A histidine sits among valines, methionines and aromatic rings on the β-strands of the target, a phage tail terminator protein from Undibacterium. It gives this largely nonpolar site a polar spot.

Target sequence: MKEDDDYLMLEDLLVERIKSELPDIKAVMTAMDLASVQGARQIEPAVHVVYLGDEVGDDSSSQGGNGAAQVVTQQWMVVLVVKFAGTVASGKGNRKKAGPLITKLLRTLSGWQPKGAFRPLRRIRAPKVGYDNGFAYYPYAFKTTLVLKGST

Starting minibinder, 69 residues: DEEEVKELLREFREAIGKGEENYDGLFEKAKRVAEKGSPRHIRLVRELVKALREGRRDAALVIILRFFI

Predicted starting complex, target first:
């Protein structure tokens, strides 16, 4: 049943994987949820799943013949959002909680083999950690490869 | 004001999603909107412009996300 696979199905698979493996994450959100989120009521710890697009181009797909297959690499980012500092220099305690979550998140996704046509996730470069408005943003990015077969 | 900043950021997100290659018009609008904004808005817009000039769409999307959180 792979011919009708949703090209962006990995979004749902990432959400389900993170929810099931990381119960301490209070919310897992996608780009469609972003428009309804207000900073004052941000649920945390949270993970945002973001599609970064794809890359086509693998001239090493040298199977010959009709050449009807296309190798694509999708890039996905997960952004862990945690509240870090109160009014006191207690950020040490909040960051200590983020560290174990980061480790679990990376272990859960690195090398994970999703269902369907997706190859195991491999970690790639991501933006640096950011701090804004009392929240810390830990972005991590992954790639996966799949083969799209042309119309028959 | 904050609504202008929100609208600007939505325009950037839309342009990034379309695969836009030239952001000069949006950069000019960003300068004008940022001059009216808070210091936080100015910093976010500056970071966003820098990220897009460097071709870093991933960083730009995180910056936009930070504003709406």
């Amino acid at each position: 049943m792979k011919e009708d696979d949703d090209y962006l199905m990995l979004e749902d698979l990432l959400v389900e994987r993170i929810k099931s493996e990381l119960p301490d994450i209070k919310a897992v959100m996608t780009a469609m949820d972003l428009a309804s989120v207000q900073g004052a009521r941000q649920i945390e710890p949270a993970v945002h799943v973001v599609y970064l697009g794809d890359e086509v181009g693998d001239d090493s797909s040298s199977q010959g013949g009709n050449g009807a297959a296309q190798v694509v690499t999708q890039q996905w980012m997960v952004v862990l959002v945690v509240k870090f500092a109160g009014t006191v220099a207690s950020g040490k305690g909040n960051r200590k909680k983020a560290g174990p979550l980061i480790t679990k998140l990376l272990r859960t996704l690195s090398g994970w083999q999703p269902k369907g046509a997706f190859r195991p996730l491999r970690r790639i470069r991501a933006p640096k950690v950011g701090y804004d408005n009392g929240f810390a943003y830990y972005p991590y990015a992954f790639k996966t490869t799949l083969v799209l077969k042309g119309s028959t | 004001d904050e609504e202008e900043v929100k609208e600007l950021l939505r325009e950037f997100r839309e342009a990034i999603g379309k695969g836009e290659e030239n952001y000069d018009g949006l950069f000019e609008k960003a300068k004008r909107v940022a001059e009216k904004g808070s210091p936080r808005h100015i910093r976010l817009v500056r970071e966003l412009v820098k990220a897009l000039r460097e071709g870093r769409r991933d960083a730009a999307l995180v910056i936009i996300l930070r504003f709406f959180i």

Every structure and outcome here is computed, and none comes from a binding measurement.

The starting binder docks mainly through helix 4. Its Asp58 and Ala59 lie against target Pro127, Val62 against Met77 and Pro139, Leu65 against Leu34, His48 and Val79, and Phe68 against Leu34. The binder's last residue, Ile69, meets target His48, Val81, Phe135 and Tyr137, while binder Arg40 and Arg66 form salt bridges with target Asp132.

## Candidate 1: R13L+R56M

With R13L+R56M, the design is less likely to bind, by the model. Binder Arg13, in helix 1, only grazes target Leu34, and binder Arg56, in a loop, sits near the like charge of target Arg125. Removing that repulsion looks helpful, yet the variant cannot be placed reliably on the target. The contacts do not explain the loss, and the starting design stays.

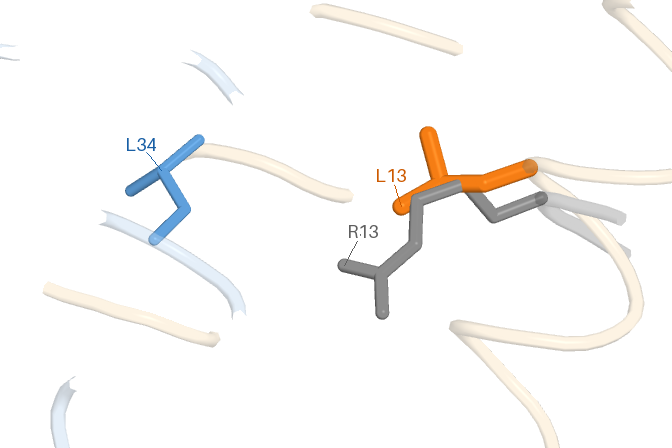
R13L beside target Leu34, with the old side chain in gray, the new one in orange and the target in blue. Throughout, dashed lines are the polar contacts of just the one model drawn; a bond that most other predictions lack is treated as absent in the text.

## Candidate 2: A59F

The calculation disfavors A59F. Binder Ala59, in helix 4, rests its methyl group on target Pro127, and the phenylalanine variant has no dependable docking. A large ring may not fit where the helix runs so close to this target loop. Alanine is retained.

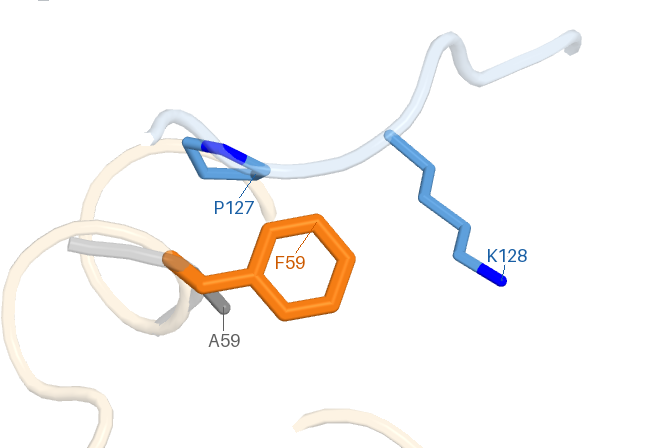
A59F laid onto the earlier design's pose, with target Pro127 and Lys128.

## Candidate 3: L61Y+R66N

The helix 4 pair L61Y+R66N is disfavored. Binder Leu61 lightly brushes target Val50, Tyr51 and Leu52, while Arg66 lies along target Tyr137 and pairs with Asp132. The variant's position is uncertain. Asparagine lacks arginine's reach and charge, and tyrosine may crowd the target strand, so either could be responsible. Neither is kept.

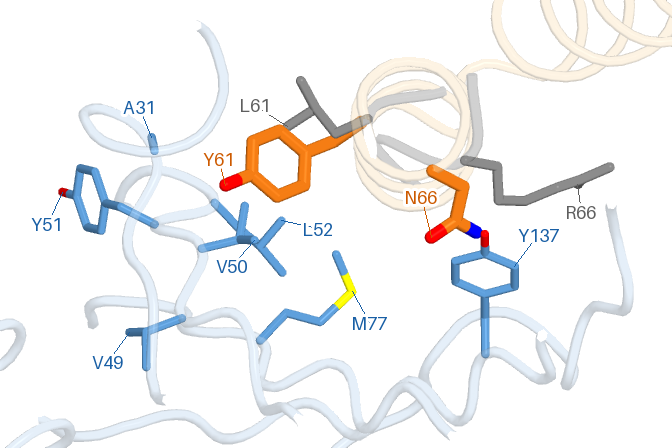
L61Y+R66N laid onto the earlier pose, with target residues including Val50, Tyr51, Leu52 and Tyr137.

## Candidate 4: R13F

R13F alone makes binding less likely in the model. The faint contact of binder Arg13 with target Leu34 might seem an opening for a hydrophobic ring, but no convincing complex emerges. Together with the leucine in candidate 1, this suggests that a long polar side chain suits this helix 1 position better. Arg13 remains.

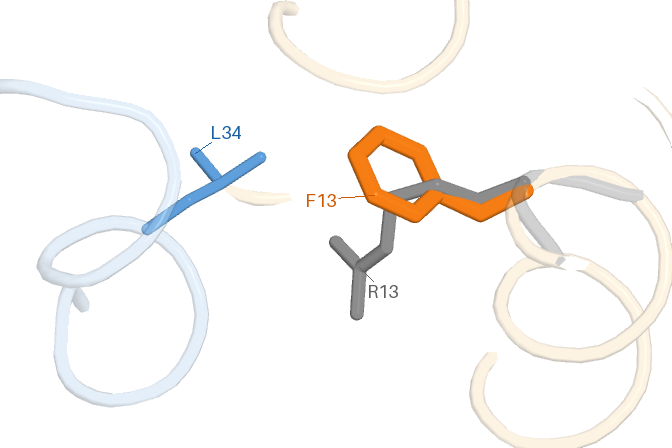
R13F overlaid on the earlier pose, next to target Leu34.

## Candidate 5: L65T+F68A

L65T+F68A is disfavored by the calculation and set aside. In helix 4, binder Leu65 covers target Leu34, His48 and Val79, and Phe68 also leans on Leu34. Both replacements shrink the side chain, and the model finds no trustworthy placement. Lost nonpolar surface is the likely cause, though the two effects cannot be separated.

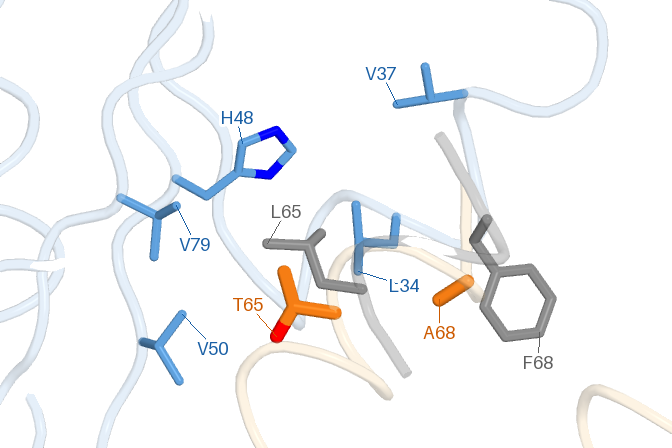
L65T+F68A with target Leu34, Val37, His48, Val50 and Val79.

## Candidate 6: A59G+R66M

The model rates A59G+R66M less likely to bind, and its docking is unresolved. Glycine removes the binder methyl that touches target Pro127 and may loosen helix 4. Methionine keeps much of Arg66's length but cannot form its salt bridge with target Asp132. The start is still the best design so far.

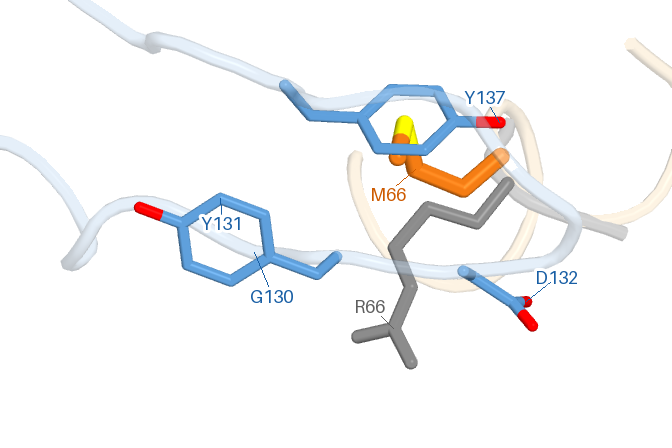
R66M laid onto the earlier pose, with target Gly130, Tyr131, Asp132 and Tyr137.

## Candidate 7: I69T

I69T, at the binder's C-terminus, is favored by the calculation. Isoleucine makes nonpolar contact with target His48, Val81, Phe135 and Tyr137. Threonine keeps only Tyr137 of these, but hydrogen bonds to it and also touches target Gln42. Binder Leu65 now reaches Tyr137 too. The new hydrogen bond and adjusted packing plausibly outweigh what is lost, and this becomes the best design so far.

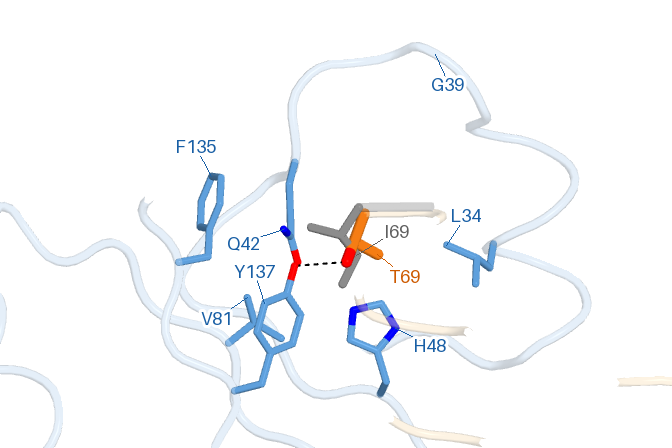
I69T among target residues including Gln42, His48, Val81, Phe135 and Tyr137.

## Candidate 8: K6R

Adding K6R leaves the modelled likelihood of binding essentially unchanged. Binder Lys6, in helix 1, just skims target Gln38, and arginine holds no lasting contact. A swap that preserves charge at the edge of the interface appears to matter little. It is not carried forward.

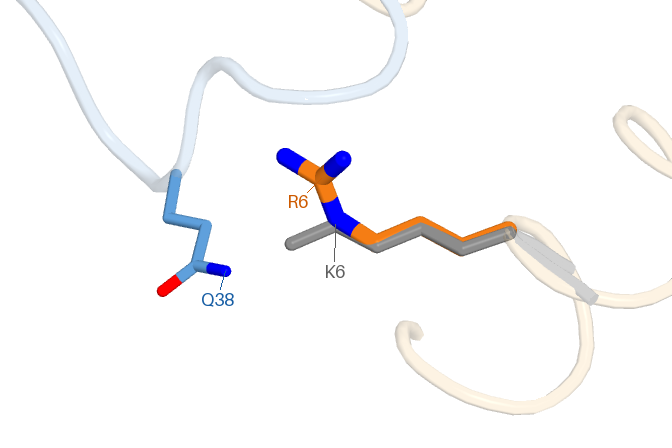
K6R near target Gln38.

## Candidate 9: R10K+T69Y

R10K+T69Y is more likely to bind, by the model, than the Thr69 design. Binder position 10, in helix 1, has no persistent target contact with either side chain. Tyr69 recovers the contacts with target His48, Val81 and Phe135 that threonine lacks, stays against Tyr137, and hydrogen bonds to His48. Its backbone also bonds to target Gln42 and Asn133. Elsewhere, binder Arg13 settles on target Ala31, and binder Arg40 on Asn133.

Tyrosine offers both nonpolar bulk and a hydroxyl, so it probably drives the gain, though it is not tested alone. Both replacements are kept.

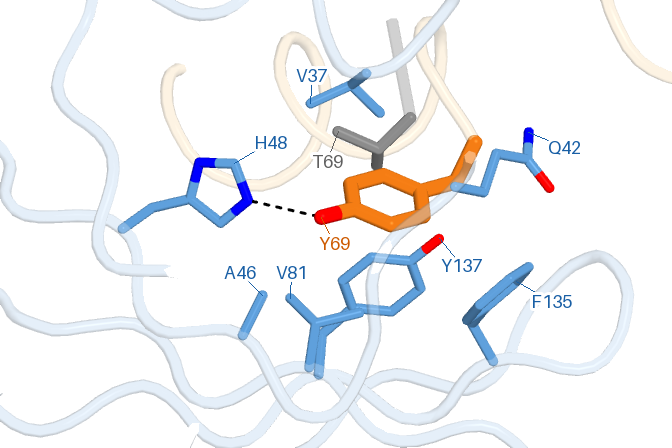
T69Y with target residues including Gln42, His48, Val81, Phe135 and Tyr137.

## Candidate 10: K6M+R66K

The calculation favors K6M+R66K, and both join the best design so far. Binder Met6 brushes target Arg41 where lysine skimmed Gln38. Binder Lys66 still lies against target Asp132 and Tyr137, but without arginine's salt bridge. Meanwhile, binder Glu2 gains a salt bridge with target Arg41, and Tyr69 a hydrogen bond to the backbone of target Ile43. Removing the positive charge at position 6 may let Arg41 approach helix 1, but the credit cannot be divided.

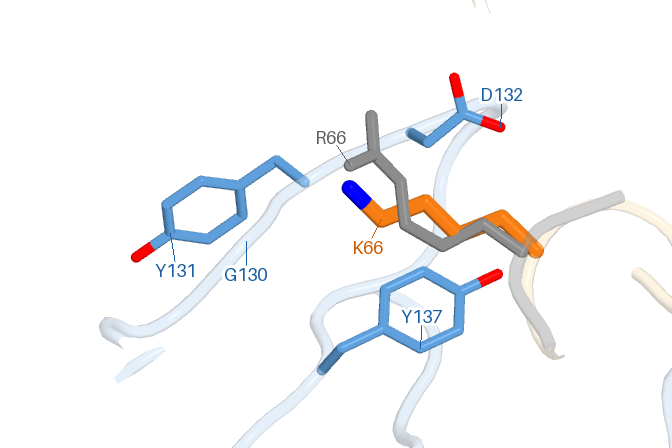
R66K with target Gly130, Tyr131, Asp132 and Tyr137.

## Candidate 11: D58V+L65Q

D58V+L65Q is far less likely to bind, by the model. In the best design so far, helix 4 sets Asp58 against target Pro127 and Leu65 against target His48 and Val79. The variant has no reliable bound arrangement. Glutamine would bring a polar amide onto a mostly nonpolar patch, and valine removes a negative charge, so both may cost something. Neither is adopted.

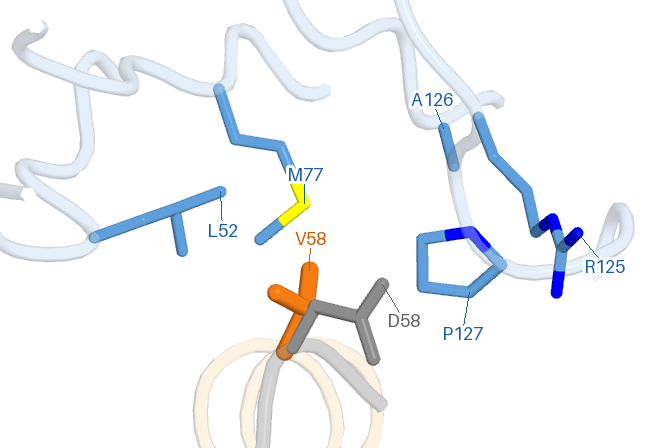
D58V laid onto the earlier pose, with target Leu52, Met77, Arg125, Ala126 and Pro127.

## Candidate 12: D58L+L61M

The calculation strongly disfavors D58L+L61M, and the pair is dropped. Binder Asp58 touches target Pro127 and Leu61 now rests on target Val50, but the variant cannot be docked with any certainty. Since leucine to methionine is usually mild, suspicion falls on losing Asp58, as in candidate 11. Its charge may suit nearby target Arg125 or stabilize the start of helix 4, although neither candidate isolates it.

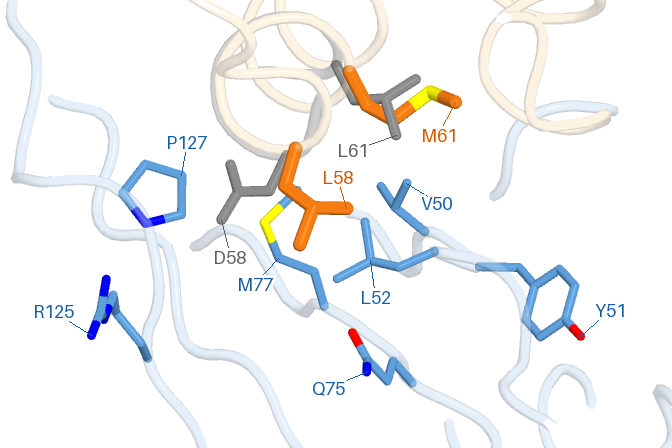
D58L+L61M overlaid on the earlier pose, with target residues including Val50, Leu52, Arg125 and Pro127.

## Candidate 13: G17Q+L65I

With G17Q+L65I, binding becomes more likely in the model. Binder Gly17, in helix 1, has no stable target contact, whereas glutamine reaches the backbone of target Tyr51 and hydrogen bonds to it. Binder Ile65 keeps leucine's contacts with target His48 and Val79 and adds Tyr137. Binder Phe68 also gains a hydrogen bond between its backbone and that of target Gln42. The new polar anchor, the reshaped hydrophobic contact or both may account for the gain, and both replacements are carried forward.

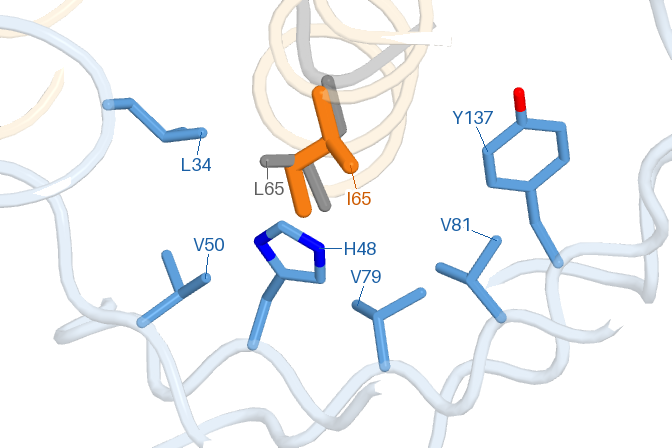
L65I with target Leu34, His48, Val50, Val79, Val81 and Tyr137.

## Candidate 14: F68L+Y69T

F68L+Y69T is heavily disfavored. At the end of helix 4, binder Leu68 touches target Leu34 and Val37 but loses phenylalanine's contact with Arg41 and its backbone bond to Gln42. Binder Thr69 holds only target Tyr137, giving up tyrosine's links to Gln42, Ile43, His48, Val81, Asn133 and Phe135. New contacts from binder Asp58 to target Leu52 and from Val62 to Pro127 evidently do not compensate. Both aromatic residues stay.

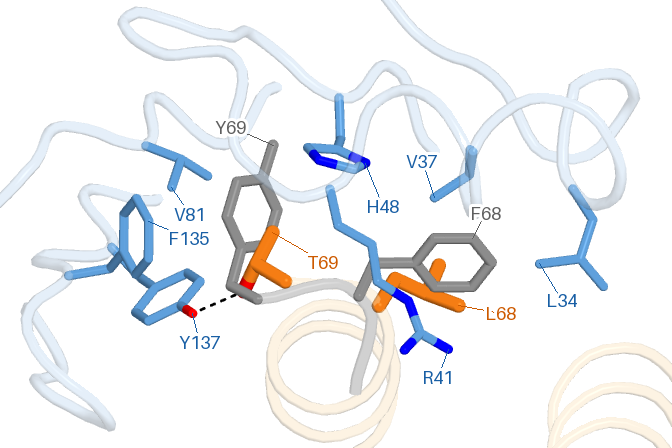
F68L+Y69T with target residues including Leu34, Val37, Arg41, His48 and Tyr137.

## Candidate 15: K50R+Y69T

By the model, K50R+Y69T is less likely to bind, so it is not kept. Binder position 50, in helix 3, has no regular target partner before or after. Thr69 again holds only target Tyr137, and binder Phe68, though unchanged, loses target Arg41 and Gln42. Tyr69 thus seems to help position its neighbor. The drop is smaller than in candidate 14, which suggests that the Phe68 ring has value of its own.

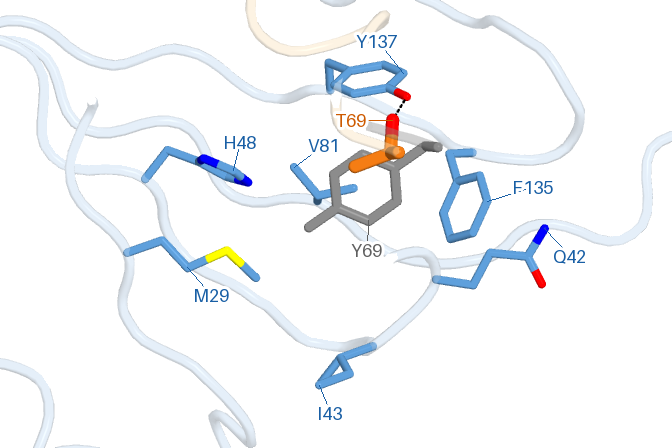
Y69T with target residues including Gln42, Ile43, His48, Phe135 and Tyr137.

## Candidate 16: Q17Y+Y69D

Q17Y+Y69D makes modelled binding much less likely. Binder Tyr17 lies against target Tyr51 but lacks glutamine's hydrogen bond to its backbone. Binder Asp69 touches and hydrogen bonds to target Tyr137 alone. Binder Glu2 and Phe68 both lose target Arg41, and Phe68 its bond to Gln42, while binder Arg57 and Asp58 pick up target Leu52. Trading a ring for a short charged group beside nonpolar residues is probably the larger cost. Neither replacement is kept.

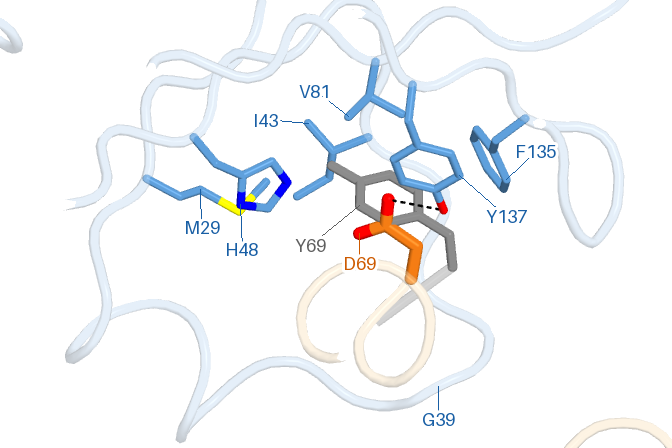
Y69D with target residues including Ile43, His48, Val81, Phe135 and Tyr137.

## The resulting design

The overall best is candidate 13, which carries K6M+R10K+G17Q+L65I+R66K+I69Y relative to the start. By the model it is far more likely to bind than the starting design, and its interface is predicted with confidence.

Final sequence: DEEEVMELLKEFREAIQKGEENYDGLFEKAKRVAEKGSPRHIRLVRELVKALREGRRDAALVIIIKFFY

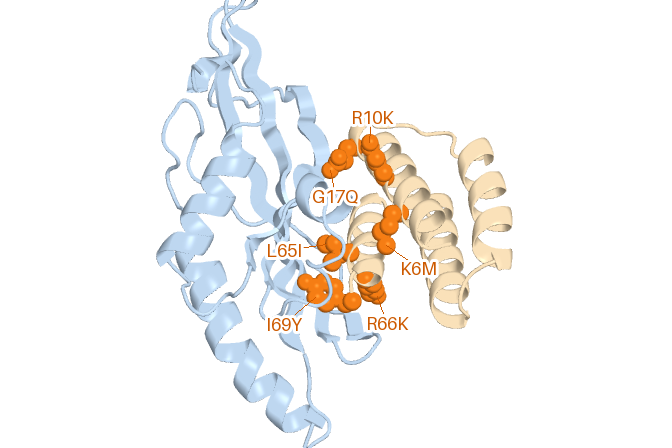
The whole final complex, with the target in pale blue, the binder in pale orange and side chains that differ from the start as orange spheres.

## What this target wants

The predictions favor a binder whose helix 4 lays nonpolar side chains across the target's strands: Leu61 on Val50, Val62 on Met77 and Pro139, and Ile65 on His48, Val79 and Tyr137. They also favor an aromatic end to the chain. Binder Phe68 covers target Leu34 and Arg41, while Tyr69 fills the space by Val81, Phe135 and Tyr137 and hydrogen bonds to His48 and the neighboring loops.

Around this core, the favored design is polar. Binder Glu2 pairs with target Arg41, Gln17 bonds to the backbone of target Tyr51, and Arg40 and Arg43 pair with target Asp132. A long, positive side chain at binder position 66 lies along Asp132 and Tyr137, apparently without needing a salt bridge.

The calculation disfavors phenylalanine at binder positions 13 and 59. On the weaker evidence of paired replacements, it also argues against hydrophobic residues in place of Asp58, polar residues at 65, neutral ones at 66, and smaller side chains in place of Phe68 or Tyr69.